# Fitting an antibody Fv to a DUF5133 protein

The starting design was an antibody Fv with no well-defined position on its target, a DUF5133 domain-containing protein from Actinomycetes. All structures here were predicted, and every binding outcome was computed from their interfaces rather than measured.

Target sequence: MLVPDPKVVRQLLTRYATLRIAHAEKETPRTAQDLAEVGNALCALMGVTCVHEAIAAADEVLLAAGRRTGTAAGGERDLPLAV

Starting design: VH: QVQLVQSGAEVKKPGASVKVSCKASGYTFTKNIINWMRQAPGQGLEWMGWILPEYDYSTYADKFQGRVTFTLDTSISTAYMELSRLRSDDTAVYYCARQMNDGSNALDYWGQGTLVTVSS VL: DVVMTQSPLSLPVTLGQPASISCRSSQSLLNSDGRNFLHWYLQKPGQSPQLLIYLASNRFSGVPDRFSGSGSGTDFTLKISRVEAEDVGVYYCMQSPNVPKTFGQGTKLEIK

Structure prediction before any mutation:
């Protein structure tokens, strides 16, 4: 299995975290749907069917990518916050 | 009224490339993964890969890695599949299909298919 | 790759009689959340495949209730309670979560 591109993994994980916060602040059918859609995309990207497993796998990819580069890249999106 | 409409049949020589289009309507194009399959005459279905349109990110089956490329034009809700270095055993009907976004990963709507014939 | 094996490959049926198609996967398709990631498609003559059943047992929108799916883990069954002329075609099972997605060889249902 190919390792997903860390840039895409970071983008998708960050969007999931953002939507989770938005949904927690204001629970609407729109935010629930958006969260579910991003969660499904993250699961597909990580090759799993459960969002907790997808988040854990995504974190591993980002940690491995951070060790390989050893630098904080300016202009890149921040790593997702712990929820 | 979700609909995927593909480009017309093509005849190619070995060594050429083909680009098949898949235009989506009736839903928000970026919300669903698009899968590509093919079916050789009288044969079963073979998955080629998928594209995540919002992030322009593709995964290819190992068999096609290096020969296939998925691209998009989100302004016209269209996905493309390009297959290069064609061989006679690439003769098939090529399908695009929308992946459900409910976590099931089922392919709920399919294009009508595009016959690509590769002959010398 | 997950190998999907269908039986029978050819299924002649008398109109109005039941039909049953088996699909076996080389590894379990049962997810930790209890869902089985196995789907059934029908390809009518000259048409593209259409979704019938998803997640082993859920009928897709517009699919008649004479179609039902069952099974878990590695063994799955599609049943048609009373075959109609419009049911003619090739039936495929597909597993979805594993890359590559893989299909069974197909079961050709014909009216005899």
């Amino acid at each position: 299995m190919l390792v997903p591109d860390p840039k895409v993994v970071r983008q998708l994980l960050t969007r999931y975290a953002t939507l989770r916060i938005a949904h927690a602040e204001k629970e609407t059918p729109r935010t629930a749907q958006d969260l579910a859609e991003v969660g499904n995309a993250l699961c597909a990207l990580m090759g799993v069917t459960c969002v907790h497993e997808a988040i854990a796998a995504a974190d591993e990819v980002l940690l491995a990518a951070g060790r390989r580069t050893g630098t904080a890249a300016g202009g890149e999106r921040d790593l997702p916050l712990a929820v | 009224q979700v609909q995927l409409v593909q480009s017309g049949a093509e005849v190619k020589k070995p060594g050429a490339s083909v680009k098949v289009s898949c235009k989506a309507s009736g839903y928000t194009f970026t919300k669903n993964i698009i899968n590509w399959m093919r079916q050789a005459p009288g044969q079963g279905l073979e998955w080629m890969g998928w594209i995540l349109p919002e992030y322009d990110y593709s995964t290819y089956a190992d068999k096609f890695q290096g020969r296939v490329t998925f691209t998009l034009d989100t302004s016209i809700s269209t996905a493309y599949m390009e297959l290069s270095r064609l061989r006679s055993d690439d003769t098939a009907v090529y399908y695009c299909a929308r992946q459900m976004n409910d976590g099931s990963n089922a392919l709920d709507y399919w294009g009508q298919g595009t016959l690509v014939t590769v002959s010398s | 790759d997950v190998v999907m094996t269908q039986s029978p490959l050819s299924l002649p049926v008398t109109l109005g009689q039941p039909a049953s198609i088996s699909c076996r996967s080389s590894q379990s398709l049962l997810n930790s959340d209890g869902r089985n990631f196995l789907h059934w498609y029908l390809q009518k003559p000259g048409q593209s495949p259409q979704l019938l059943i998803y997640l082993a047992s859920n009928r897709f929108s517009g699919v008649p209730d004479r179609f039902s799916g069952s099974g878990s883990g590695t063994d799955f069954t599609l049943k048609i309670s009373r075959v109609e002329a419009e049911d003619v075609g090739v039936y495929y099972c597909m597993q979805s979560p594993n890359v590559p997605k893989t299909f069974g060889q197909g079961t050709k249902l014909e009216i005899k």

Each step mutated the best design so far, called the parent. Residues are numbered sequentially along each chain, not by an antibody numbering scheme.

## The heavy-chain loops

Step 1 was heavy-chain E54Y/D102E, which worsened predicted binding. It replaced an acid in CDR-H2 with an aromatic ring and lengthened another acid in CDR-H3. Neither parent nor variant docked reliably, so no contacts explained the drop.

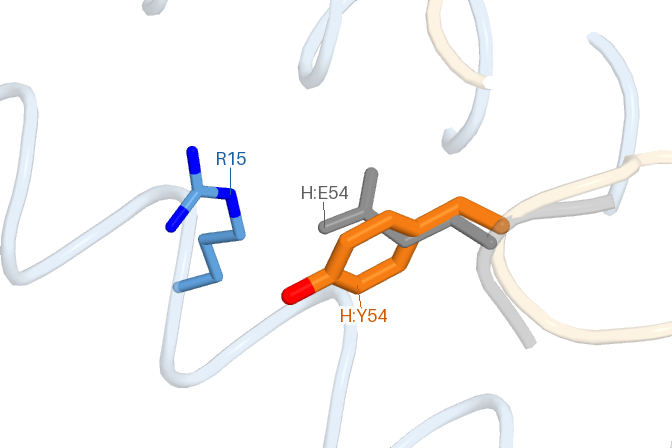
Heavy-chain E54Y near target R15, with the old side chain in gray, the new one in orange and target residues in blue. Only one of the repeated predictions is pictured each time, with dashes for its possible hydrogen bonds; the text goes by what most predictions agree on, which may be fewer bonds.

Predicted affinity fell with step 2, heavy-chain Y55F/N101H. CDR-H2 lost a hydroxyl and CDR-H3 traded an amide for an imidazole ring, while the Fv's placement stayed uncertain.

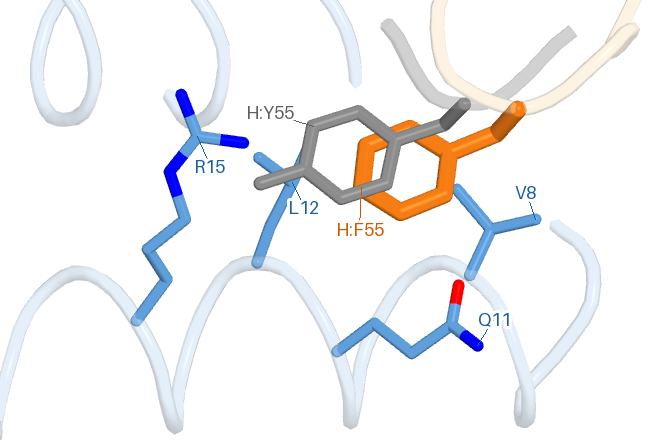
Heavy-chain Y55F with target V8, Q11, L12 and R15.

Between the parent and step 3's heavy-chain K31N/N101R variant, the better predicted binder was the parent. In effect, a positive charge moved from CDR-H1 to CDR-H3, and no clear binding mode emerged.

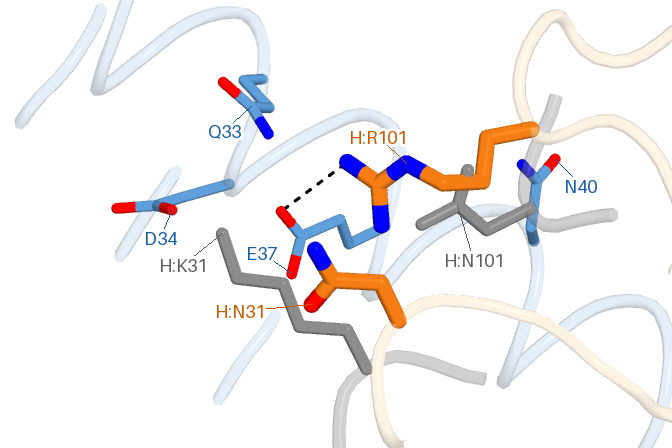
Heavy-chain K31N/N101R with target Q33, D34, E37 and N40.

With heavy-chain E54K/N101L included in step 4, the Fv was expected to underperform the parent. Reversing a charge in CDR-H2 while making CDR-H3 more hydrophobic still gave no interface that could be interpreted.

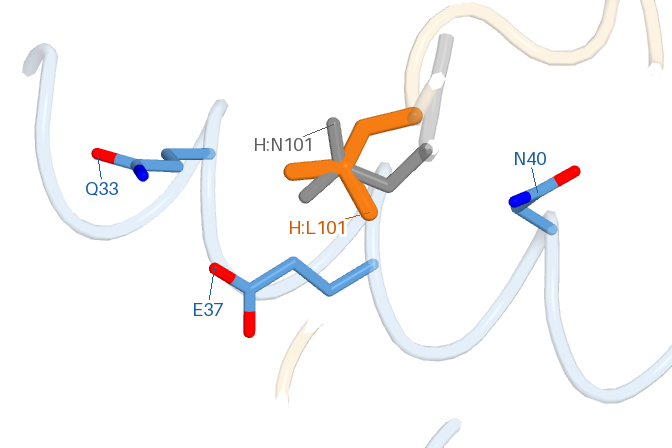
Heavy-chain N101L with target Q33, E37 and N40.

Step 5 brought heavy-chain K31R/D102Y, which weakened modelled binding. CDR-H1 kept its positive charge and CDR-H3 exchanged an acid for a tyrosine. The docking remained unresolved, and the starting design remained the parent.

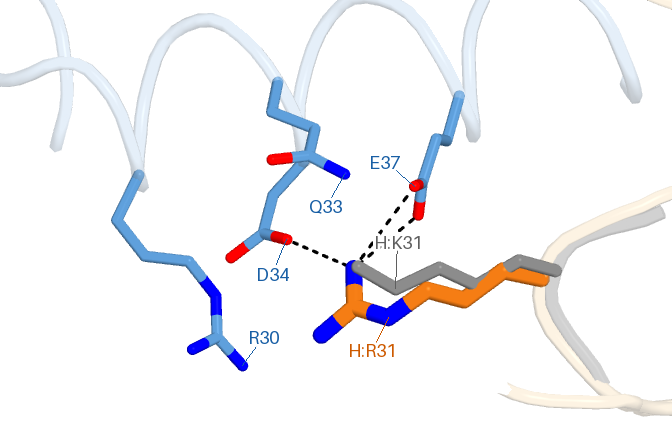
Heavy-chain K31R with target R30, Q33, D34 and E37.

Predicted affinity rose sharply with step 6, heavy-chain K31R/E54R, which became the parent. The Fv now had a defined position on the target's helices. Heavy-chain R31 formed salt bridges with target D34 and E37 and lay against Q33 and E37. Heavy-chain R54 also bridged to target E37, resting against both it and R15.

Arginine's broad guanidinium group suits such an acidic patch, and the pairing apparently outweighed the nearby positive charges of target R30 and R15. The two mutations arrived together, so they shared the credit.

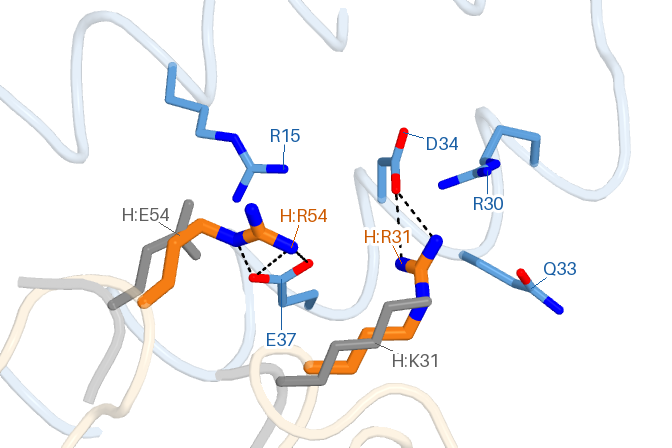
Heavy-chain K31R/E54R with target R15, R30, Q33, D34 and E37.

## Around target N40 and T49

Of the new parent and step 7's variant, heavy-chain N101T with light-chain R35S, the parent was by far the better predicted binder. Heavy-chain N101 had hydrogen-bonded to target N40, and light-chain R35 to the backbone of target T49. The variant had no dependable pose, perhaps because threonine or serine lacked the reach to keep those bonds.

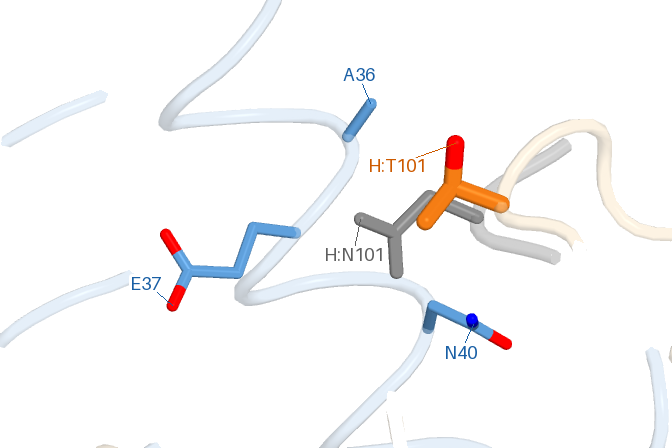
Heavy-chain N101T with target A36, E37 and N40.

## The charged patch and its neighbors

Carrying heavy-chain T30N/R54W in step 8, the Fv was expected to fall far short of the parent. Heavy-chain T30 had only grazed target E37, whereas heavy-chain R54 had formed a salt bridge with it. Tryptophan cannot supply that charge, a plausible reason why the docking became uncertain.

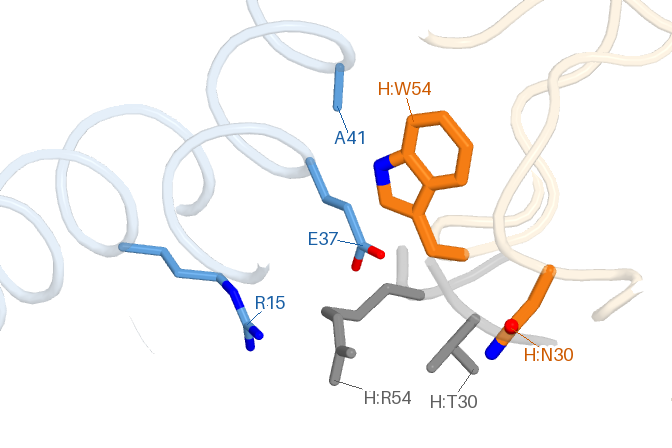
Heavy-chain T30N/R54W with target R15, E37 and A41.

Step 9 introduced heavy-chain R31K/R54D, which greatly worsened predicted binding. Both arginines that had paired with target E37 were gone, and so was the defined pose. Aspartate might have complemented target R15, but it would also have faced the negative charge of target E37.

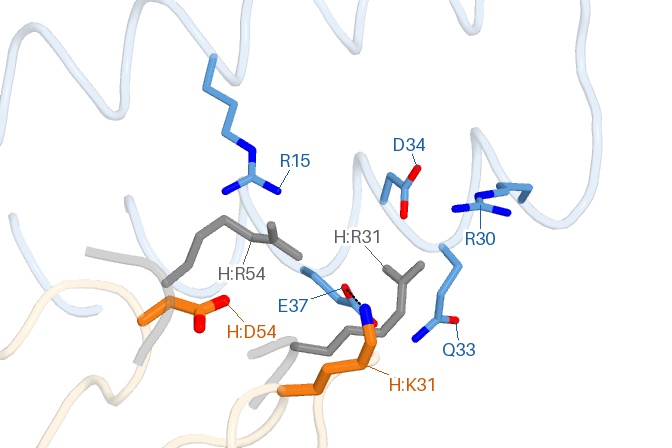
Heavy-chain R31K/R54D with target R15, R30, Q33, D34 and E37.

Computed affinity dropped steeply with step 10, heavy-chain R31I/Y57F. Isoleucine could not reproduce the salt bridges to target D34 and E37. Phenylalanine kept the ring that had leaned on target V8 and L45 but lacked its hydroxyl. The lost charge seemed the likelier cause, though two mutations and no settled pose left that open.

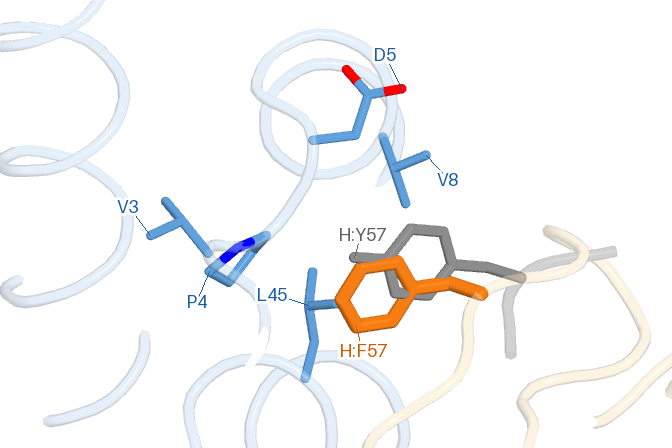
Heavy-chain Y57F with target P4, D5, V8 and L45.

Between the parent and step 11's heavy-chain R31K/R54L variant, the prediction strongly favored the parent. Leucine offered a hydrophobic surface where arginine had met target R15 and E37, but no salt bridge, and the Fv could not be placed reliably. Repulsion alone was therefore unlikely to explain step 9, since a neutral residue also fared badly.

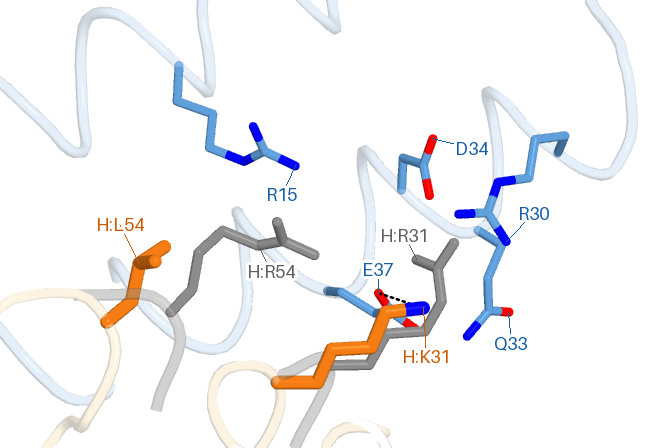
Heavy-chain R31K/R54L with target R15, R30, Q33, D34 and E37.

With heavy-chain R54Y/Y55F in step 12, the design was predicted to trail the parent by a wide margin. Heavy-chain Y55 had nestled against target Q11 and L12 and hydrogen-bonded to R15. The mutations removed both its hydroxyl and the neighboring charge that paired with target E37, and either loss could have unsettled the pose.

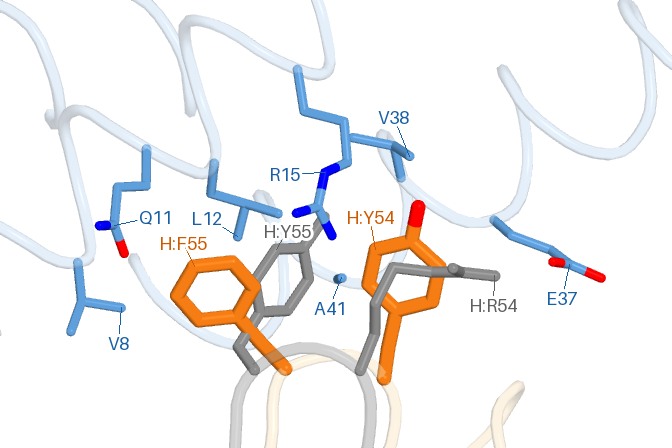
Heavy-chain R54Y/Y55F with target residues including Q11, L12, R15 and E37.

Step 13 was heavy-chain R54S/N105W, which made modelled binding much worse. This time the pose held. Heavy-chain N105 had just brushed target N40 and T49, and the tryptophan now lay against target C43 and A44. Heavy-chain N101 gained contact with target E37 and a backbone hydrogen bond to N40.

However, heavy-chain S54 made no lasting contact, heavy-chain R31 no longer rested on target Q33, and heavy-chain Y55 lost its bond to target R15. The new CDR-H3 contacts apparently could not make up for the damage around the charged patch.

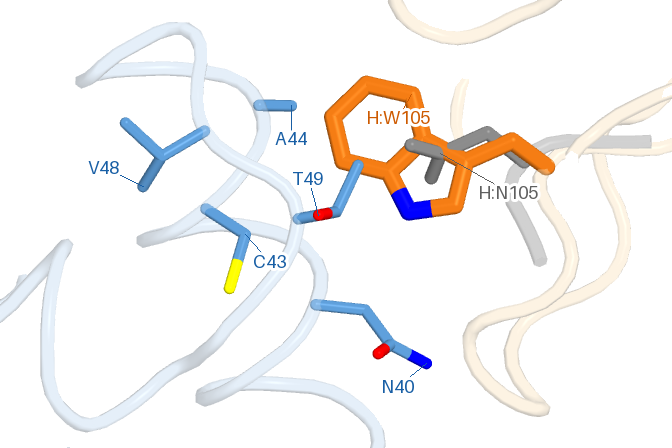
Heavy-chain N105W with target N40, C43, A44, V48 and T49.

Predicted affinity declined with step 14, heavy-chain R31K plus light-chain V99I. Lysine kept the salt bridge to target D34 and still touched E37, but lost the bridge to E37 and the contact with Q33. Heavy-chain R54 also lost its packing against target E37, while heavy-chain N101 gained some.

Light-chain position 99 had no consistent target contact with either side chain. That pointed to the lysine, whose single ammonium group seemed less able than guanidinium to span two acids.

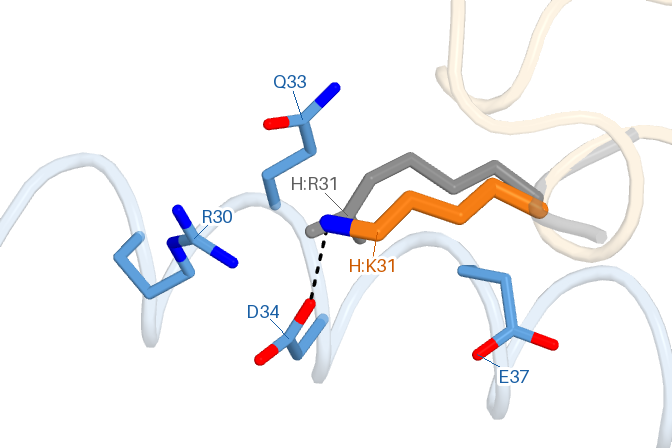
Heavy-chain R31K with target R30, Q33, D34 and E37.

## The hydrophobic face and the adjoining loop

Of the parent and step 15's variant, heavy-chain L52M with light-chain D33E, the better predicted binder was the variant. Leucine had contacted only target A41, while the longer, flexible methionine reached A41, A44 and L45. Light-chain D33 had lacked a steady partner, but glutamate rested against target C50.

Heavy-chain N101 also picked up packing with target E37, as did light-chain N31 with target T49. Extra reach at either mutated site could have explained the gain, and both mutations were carried forward.

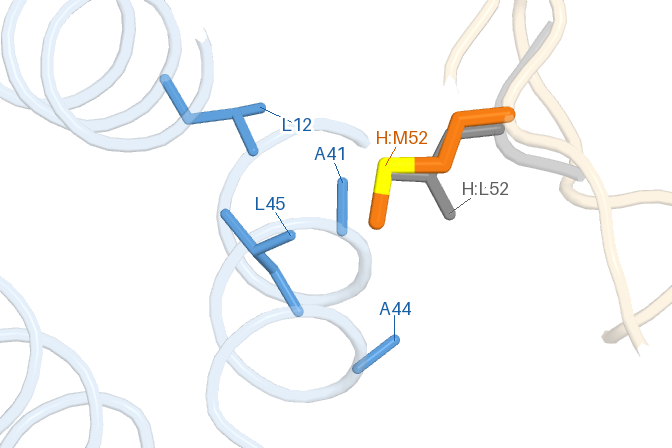
Heavy-chain L52M with target L12, A41, A44 and L45.

Once heavy-chain T30D/Y57M was included in step 16, the Fv was expected to bind far less well than its new parent. Heavy-chain T30 had skimmed target E37, so aspartate may have been repelled there. Methionine removed the flat ring that had covered target V8 and L45. No reliable pose remained to distinguish these explanations.

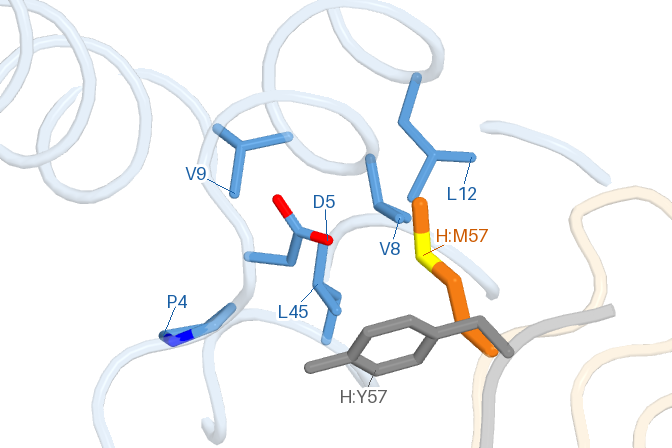
Heavy-chain Y57M, laid onto the parent's pose, with target residues including V8, L12 and L45.

Step 17 combined heavy-chain G103D with light-chain N31D, which sharply reduced predicted binding. Heavy-chain G103 had made glancing contact with target N40, and the aspartate only grazed N40 and T49. Light-chain D31 kept the hydrogen bond to target T49, but both it and light-chain P97 lost their packing there. Bringing two charges to the interface without salt-bridge partners may have added a desolvation cost.

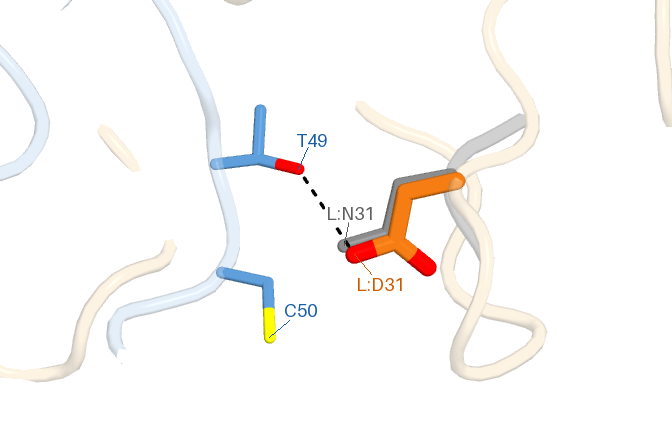
Light-chain N31D with target T49 and C50.

Computed affinity improved with step 18, heavy-chain P53V plus light-chain P97L, and both were kept. Heavy-chain position 53 made no stable target contact before or after, and light-chain L97 sat against target T49 as the proline had. Heavy-chain M52 lost its packing with target A44, as did light-chain N31 with target T49. The contacts did not explain the gain, although replacing the prolines may have let the loops relax.

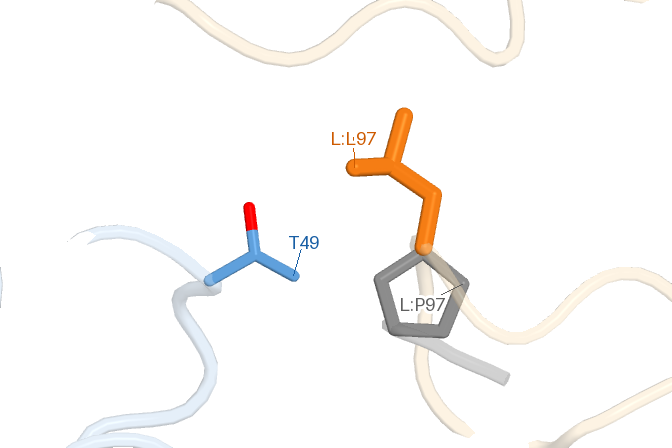
Light-chain P97L with target T49.

## The whole interface

The step 18 design was the best overall, with a confidently modelled interface and far better predicted binding than the start. It carried heavy-chain K31R/L52M/P53V/E54R and light-chain D33E/P97L.

Final design: VH: QVQLVQSGAEVKKPGASVKVSCKASGYTFTRNIINWMRQAPGQGLEWMGWIMVRYDYSTYADKFQGRVTFTLDTSISTAYMELSRLRSDDTAVYYCARQMNDGSNALDYWGQGTLVTVSS VL: DVVMTQSPLSLPVTLGQPASISCRSSQSLLNSEGRNFLHWYLQKPGQSPQLLIYLASNRFSGVPDRFSGSGSGTDFTLKISRVEAEDVGVYYCMQSLNVPKTFGQGTKLEIK

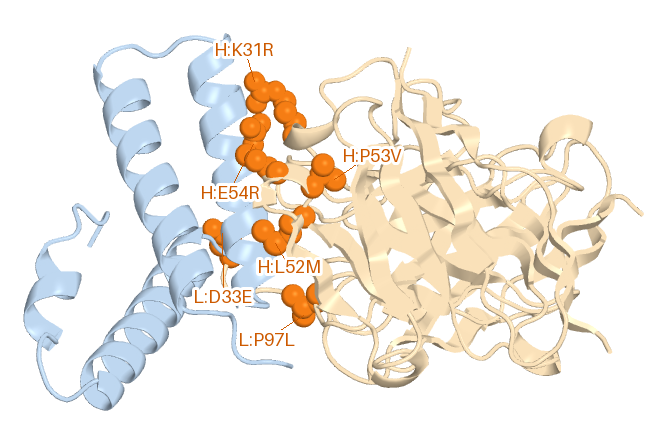
The final complex, with the target in pale blue, the binder in pale orange and side chains that differ from the start as orange spheres.

Above all, the predictions favored arginines at heavy-chain positions 31 and 54, facing the acidic patch of target D34 and E37. Beside them, they favored an aromatic and hydrophobic CDR-H2. Heavy-chain W50 covered target A44, heavy-chain M52 met target A41 and L45, and heavy-chain Y57 lay on target V8 and L45. Heavy-chain Y55 offered a ring for target Q11 and L12 and a hydrogen bond for R15.

Polar partners and modest packing completed the predicted fit. Heavy-chain N101 hydrogen-bonded to target N40, light-chain N31 to target T49, and light-chain S32 to target E53. Light-chain F37 and L97 pressed against target T49, and light-chain E33 reached target C50.

The predictions disfavored variants that replaced either heavy-chain arginine, even with lysine at position 31, or altered heavy-chain Y55 or Y57. They also went against shortening heavy-chain N101 and light-chain R35, and against adding aspartates beside target E37, N40 or T49. Because every step changed two residues, these preferences were best supported where several steps agreed, as they did for the two arginines.